# Fitting a minibinder to an HxlR family regulator

A phenylalanine stands out among the arginines and lysines at one surface site of the target, a bacterial DNA-binding transcriptional regulator of the HxlR family. A 66-residue minibinder is modelled against this site.

Target sequence: MAKHTGSDVAPNVYAAICPSREVLALIGEKWVSLIVGALDQRVLRFGELKRLCEGISQKMLTQSLRKMERDGLIVREVFDDELVLRVEYSLSPLGQTLIPVVSMAKMWAEENLRIIEANRRVYDEQ

Starting binder sequence: MDKFEELFVKYPQISKKYNYDQQAGYFMVYLMQQPDVDIFKVTDEEFDQLAEDFGPLLAKFVEENQ

Co-folded model of the target and the binder:
Amino acid sequence: MAKHTGSDVAPNVYAAICPSREVLALIGEKWVSLIVGALDQRVLRFGELKRLCEGISQKMLTQSLRKMERDGLIVREVFDDELVLRVEYSLSPLGQTLIPVVSMAKMWAEENLRIIEANRRVYDEQ
Amino acid sequence: MDKFEELFVKYPQISKKYNYDQQAGYFMVYLMQQPDVDIFKVTDEEFDQLAEDFGPLLAKFVEENQ
């Protein structure tokens, strides 16, 4: 890679091998963004998350939560009170920094859905 | 119907003691105890089999701790 000096060591999401590209891709995952939004100022159990994220399969929620936990975006807490296990999920401090990012993406999508659908119809009719 | 909802009906002794969220919590712990399973790579069929294997184990746990 023939890069200039200096800032060549900075993260660059347009480089194929840059680790920050993988983080950007994670933020773009459908269920990750919805889970961040669901956990905004809330502590939720698995079933509560599944009901809020309508259409998510049990497998997909499990994988998404495990991935987010591995990346330090959520905290999983286990409470064992005399054979009554309770598992709760919340955003970590790092995960909380994603709230404004996810909120803006959600707002943009909701505001522009009708325009996008109209553009799709025009394209598909060609 | 997801596999947990099916197990909830299949094992009434579990549903008498644990709601859906509690069963999901126990299943998450069970999955962490499966060293040969890479949860990021399981197929739908493999995931369903993990849930099927888990059901009798939780049912036995409930019966032993009544």

All structures and changes in binding described here come from computer prediction rather than laboratory measurement. Each mutant carries one substitution in the binder and is compared with the baseline, the best design up to that point.

## The target helix around Gln58 and the patch around Gly47

The first mutant, p.Phe47Asn, replaces a ring in binder helix 4 that rests against target Gln58, Lys59 and Thr62. It ranks lower, and the binder cannot be placed reliably. Even polar target residues offer nonpolar carbon surface, which a small amide probably covers poorly.

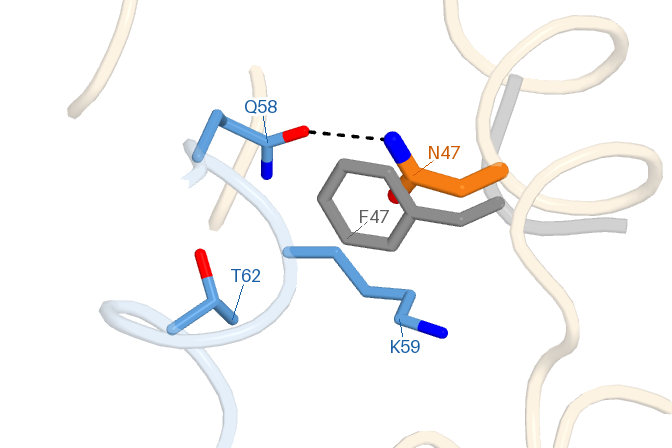
Binder p.Phe47Asn beside target Gln58, Lys59 and Thr62, with the old side chain gray, the new one orange and target residues blue. These views use one predicted model apiece and draw its polar contacts as dashes; only those that persist from model to model count as bonds in the text.

In binder helix 3, p.Phe27Thr alters a residue that only grazes target Gln58. Predicted binding is weaker, with no dependable arrangement of the complex. So slight a contact explains little; the ring may instead support the binder's own fold.

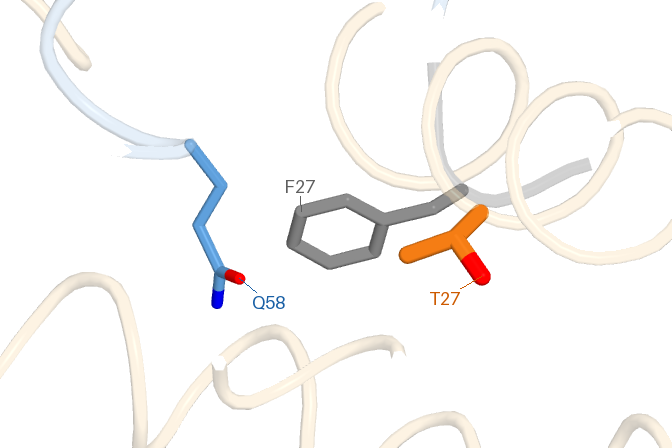
Binder p.Phe27Thr near target Gln58.

Binder Asp21, also in helix 3, lies against target Arg45, hydrogen-bonds to the Gly47 backbone and forms a salt bridge with Arg51. With p.Asp21Trp, the design is a poorer predicted binder whose position is uncertain. A bulky, neutral indole presumably cannot replace the carboxylate's polar interactions.

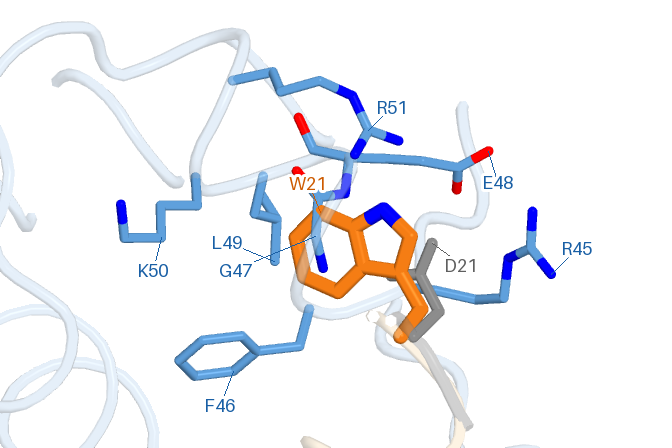
Binder p.Asp21Trp overlaid on the baseline pose, with target Arg45 through Arg51.

The substitution p.Leu31Val shortens a helix 3 side chain that lightly brushes target Thr62 and Arg66. This mutant ranks lower and has no clear docking geometry. Valine suits helices less well than leucine, so the cost may arise within the binder.

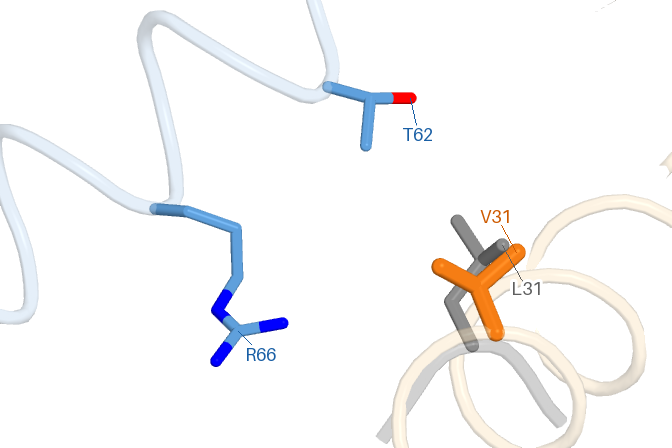
Binder p.Leu31Val facing target Thr62 and Arg66.

Binder Thr43 sits in a loop, in marginal contact with target Lys59. Predicted binding weakens with p.Thr43Gln, and the complex becomes uncertain. The contacts do not explain this, though threonine might cap the start of helix 4.

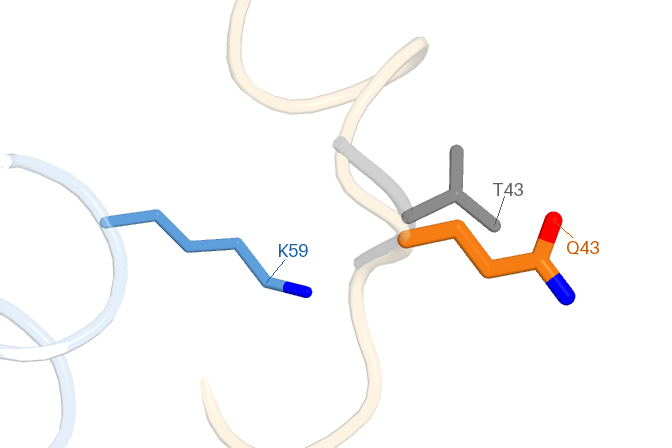
Binder p.Thr43Gln next to target Lys59.

In the same loop, p.Ile39Asn changes a residue that nestles against target Thr62 and Arg66 while its backbone hydrogen-bonds to Gln63. The result is a poorer predicted binder, lacking a trustworthy placement. Asparagine has the same backbone groups, so lost nonpolar packing is the likelier cause.

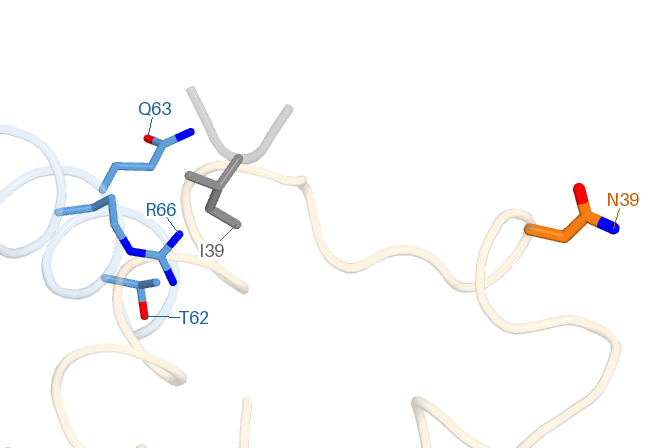
Binder p.Ile39Asn superposed on the baseline pose, with target Thr62, Gln63 and Arg66.

Back in helix 3, p.Tyr20Gln exchanges a ring lying over target Gly47 for a flexible amide. The mutant ranks lower, and its contacts cannot be read with confidence. Glycine leaves the target backbone accessible, and a flat ring may cover it better.

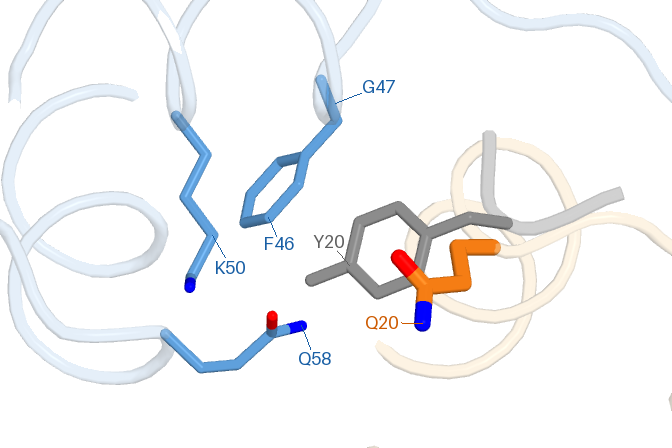
Binder p.Tyr20Gln among target Phe46, Gly47, Lys50 and Gln58.

With p.Phe47Lys, a positive side chain replaces the binder ring covering target Gln58, Lys59 and Thr62. Predicted binding is weaker, and no convincing complex emerges. Repulsion from target Lys59 may contribute, but losing the ring would explain both this and the asparagine mutant.

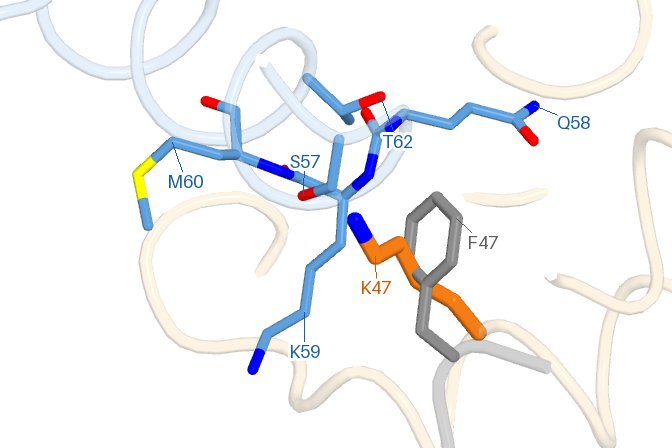
Binder p.Phe47Lys overlaid on the baseline pose, with target Gln58, Lys59, Thr62 and neighbours.

## The target's lysines and arginines

Near the binder's N terminus, p.Asp2Ser replaces the salt-bridge partner of target Lys50. The ranking is essentially unchanged, so the starting design remains the baseline. Ser2 makes no lasting target contact, while binder Tyr20 gains a hydrogen bond to target Gln58 and binder Met32 meets target Arg66. The salt bridge may be worth little, or these gains may offset it.

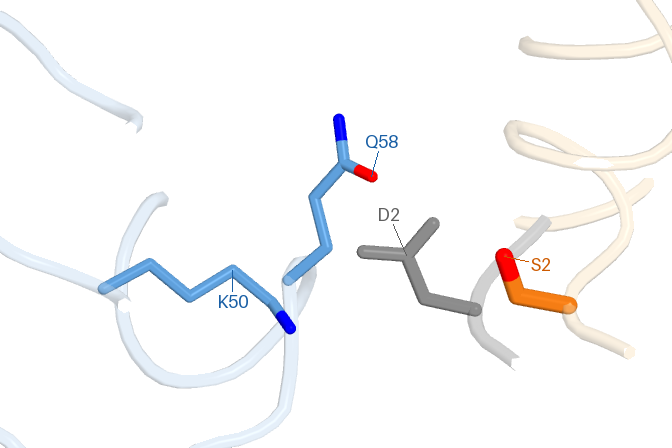
Binder p.Asp2Ser with target Lys50 and Gln58.

The substitution p.Phe27Leu puts an aliphatic group where the binder ring skims target Gln58. It ranks lower, leaving the binding mode unresolved. Since neither leucine nor threonine stands in for phenylalanine, its size or shape probably matters beyond hydrophobicity alone.

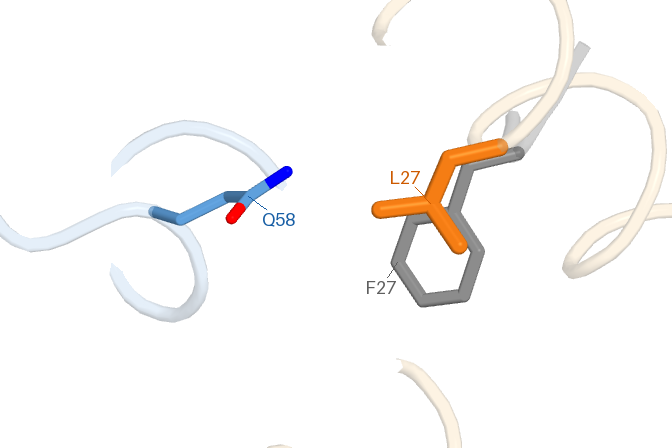
Binder p.Phe27Leu near target Gln58.

Next, p.Asp21Ile places a branched hydrocarbon at the binder position contacting target Arg45, Gly47 and Arg51. This is a poorer predicted binder, without a well-defined orientation. Like tryptophan, isoleucine cannot pair with arginine's charge, a plausible shared cause.

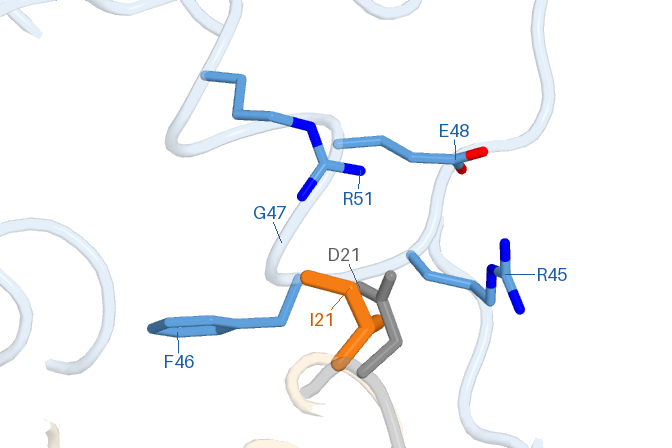
Binder p.Asp21Ile superposed on the baseline pose, with target Arg45 through Glu48 and Arg51.

Binder Phe40 reaches from its loop onto target Arg66, Lys67 and Arg70. After p.Phe40His, predicted binding is weaker and the placement doubtful. The smaller, more polar ring is probably a worse partner for the long carbon chains and positive tips of these residues.

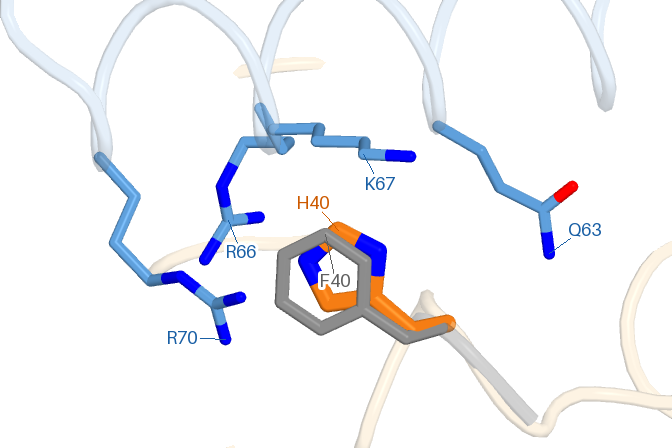
Binder p.Phe40His beside target Gln63, Arg66, Lys67 and Arg70.

## From target Leu83 to Val87 and Arg45

The mutant p.Tyr18Phe removes the hydroxyl from a binder loop residue that hydrogen-bonds to the backbone of target Leu83. It ranks about level with the baseline and is not carried forward. Phe18 has no persistent target contact, suggesting that this hydrogen bond is dispensable.

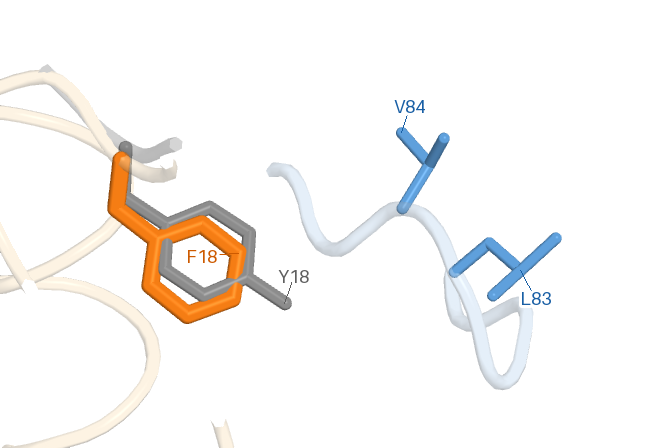
Binder p.Tyr18Phe near target Leu83 and Val84.

Binder Tyr26, in helix 3, also hydrogen-bonds to the target Leu83 backbone, and it leans on Leu85. The p.Tyr26Val mutant ranks lower, with no reliable model of its interface. Valine has no hydroxyl and is probably too short to preserve the packing.

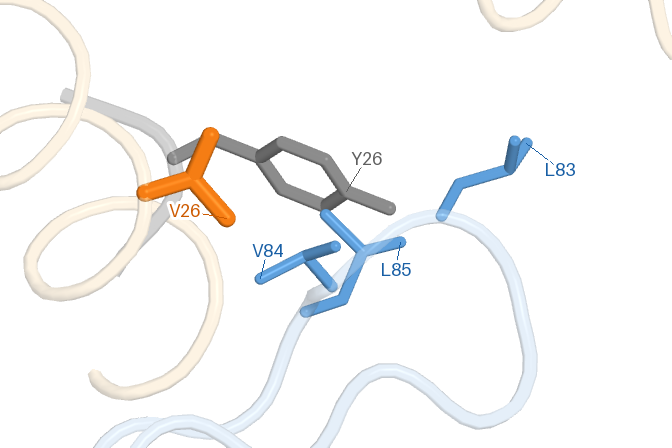
Binder p.Tyr26Val beside target Leu83, Val84 and Leu85.

A slightly longer side chain, in p.Tyr26Ile, replaces the same tyrosine against target Leu83 and Leu85. Predicted binding is again weaker, and the docking ambiguous. Both results suggest a need for tyrosine's reach or hydroxyl, although both replacements also branch near the backbone and could strain the helix.

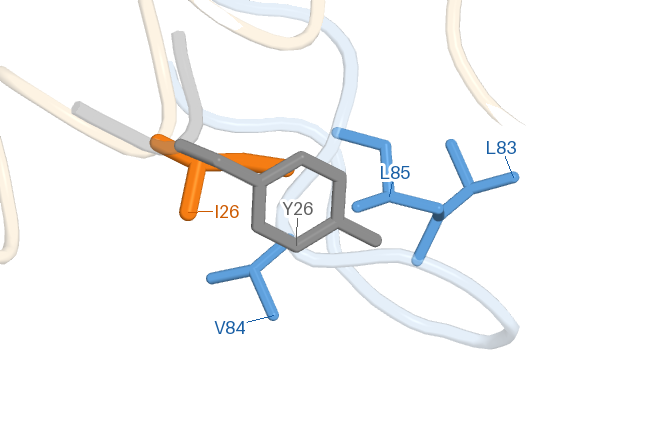
Binder p.Tyr26Ile beside target Leu83, Val84 and Leu85.

The substitution p.Asp21Gly removes the binder side chain that meets target Arg45, Gly47 and Arg51. It yields a poorer predicted binder that cannot be positioned with confidence. Crowding alone therefore seems unlikely to explain the results at this position, where every replacement loses the carboxylate.

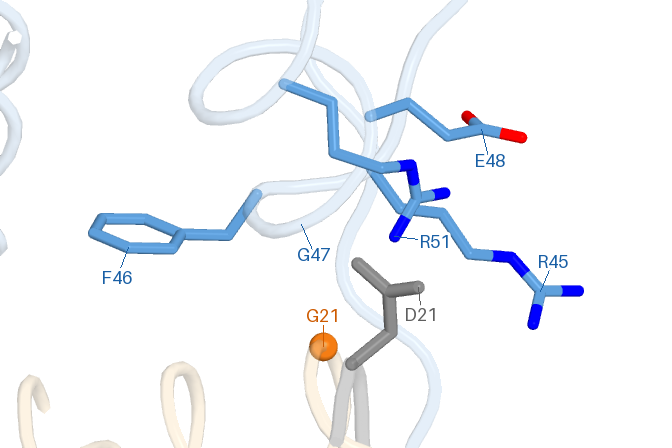
Binder p.Asp21Gly with target Arg45 through Glu48 and Arg51.

One turn along helix 3, p.Gly25Asp adds a side chain where glycine scarcely reaches target Leu85 and Val87. The mutant ranks far higher and becomes the baseline. Asp25 forms a salt bridge with target Arg45, fits against Arg86 and Val87, and hydrogen-bonds to the Val87 backbone. It probably fills a vacant space where both a positive charge and a backbone donor suit a carboxylate.

Nearby contacts shift too. Binder Val29 now touches target Leu85, and binder Tyr20 trades its packing on target Gly47 for a hydrogen bond to Gln58. Binder Asp21 keeps its bridge to target Arg51 but loses Arg45 and Gly47, and sits near the like-charged Glu48. The large predicted gain is the net result of these changes.

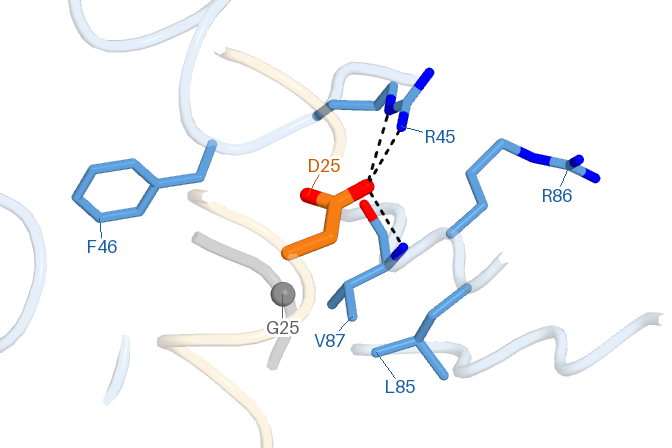
Binder p.Gly25Asp among target Arg45, Phe46, Leu85, Arg86 and Val87.

## Around target Thr62

On the baseline carrying Asp25, p.Ile39Leu moves a branch in the loop residue that packs against target Thr62 and Arg66 and bonds to Gln63. Predicted binding is weaker, and isoleucine stays. Leu39 retains the backbone hydrogen bond but loses the packing. Together with the asparagine mutant, this suggests that isoleucine's particular nonpolar shape matters.

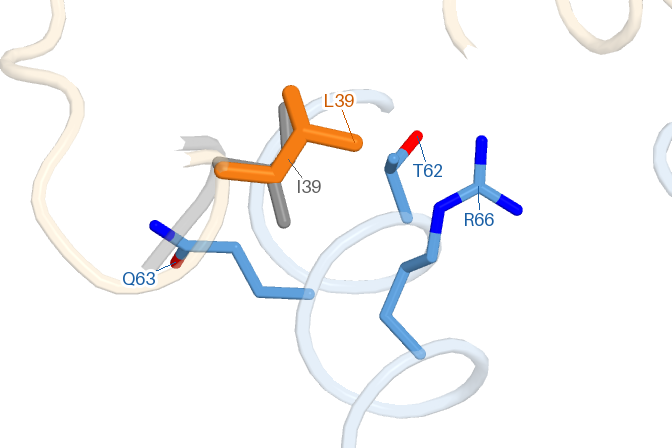
Binder p.Ile39Leu facing target Thr62, Gln63 and Arg66.

In helix 3, p.Met28Gln puts an amide on a side chain resting against target Phe46. This mutant is a better predicted binder and is kept. Gln28 maintains that contact and adds a hydrogen bond to target Thr62. Being similar in length to methionine, it likely fills the same space while giving the threonine a polar partner.

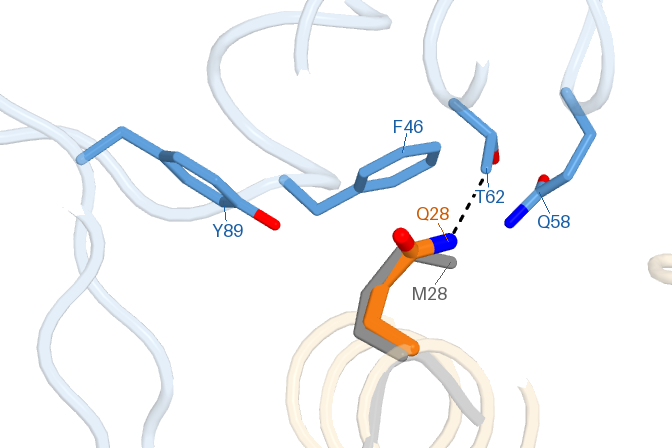
Binder p.Met28Gln among target Phe46, Gln58, Thr62 and Tyr89.

## The whole interface

The best design combines p.Gly25Asp and p.Met28Gln. It ranks far higher than the start, and its interface is predicted with confidence.

Final binder sequence: MDKFEELFVKYPQISKKYNYDQQADYFQVYLMQQPDVDIFKVTDEEFDQLAEDFGPLLAKFVEENQ

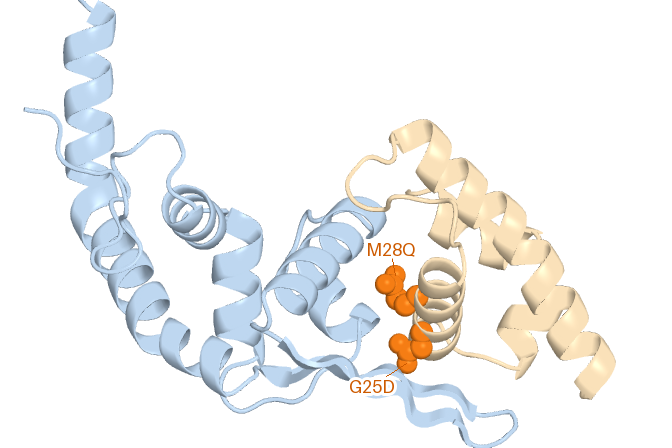
The final complex, with the target pale blue, the binder pale orange and side chains that differ from the start as orange spheres.

The predictions favor a binder whose helix 3 presents well-placed polar groups: Asp25 to target Arg45 and the Val87 backbone, Asp21 to target Arg51, and Gln28 to target Phe46 and Thr62. Around these, they favor aromatic rings at binder positions 20, 26, 40 and 47, and isoleucine at 39. Binder Phe27, Leu31 and Thr43 appear worth keeping despite minimal target contact, whereas the Asp2 charge and Tyr18 hydroxyl each seem optional.

The predictions argue against removing the acid at binder position 21, shrinking those aromatic side chains, or assuming that similar hydrophobic residues are interchangeable. In these models, the target's positively charged site wants acids with specific partners, together with closely fitting nonpolar surface along its long side chains.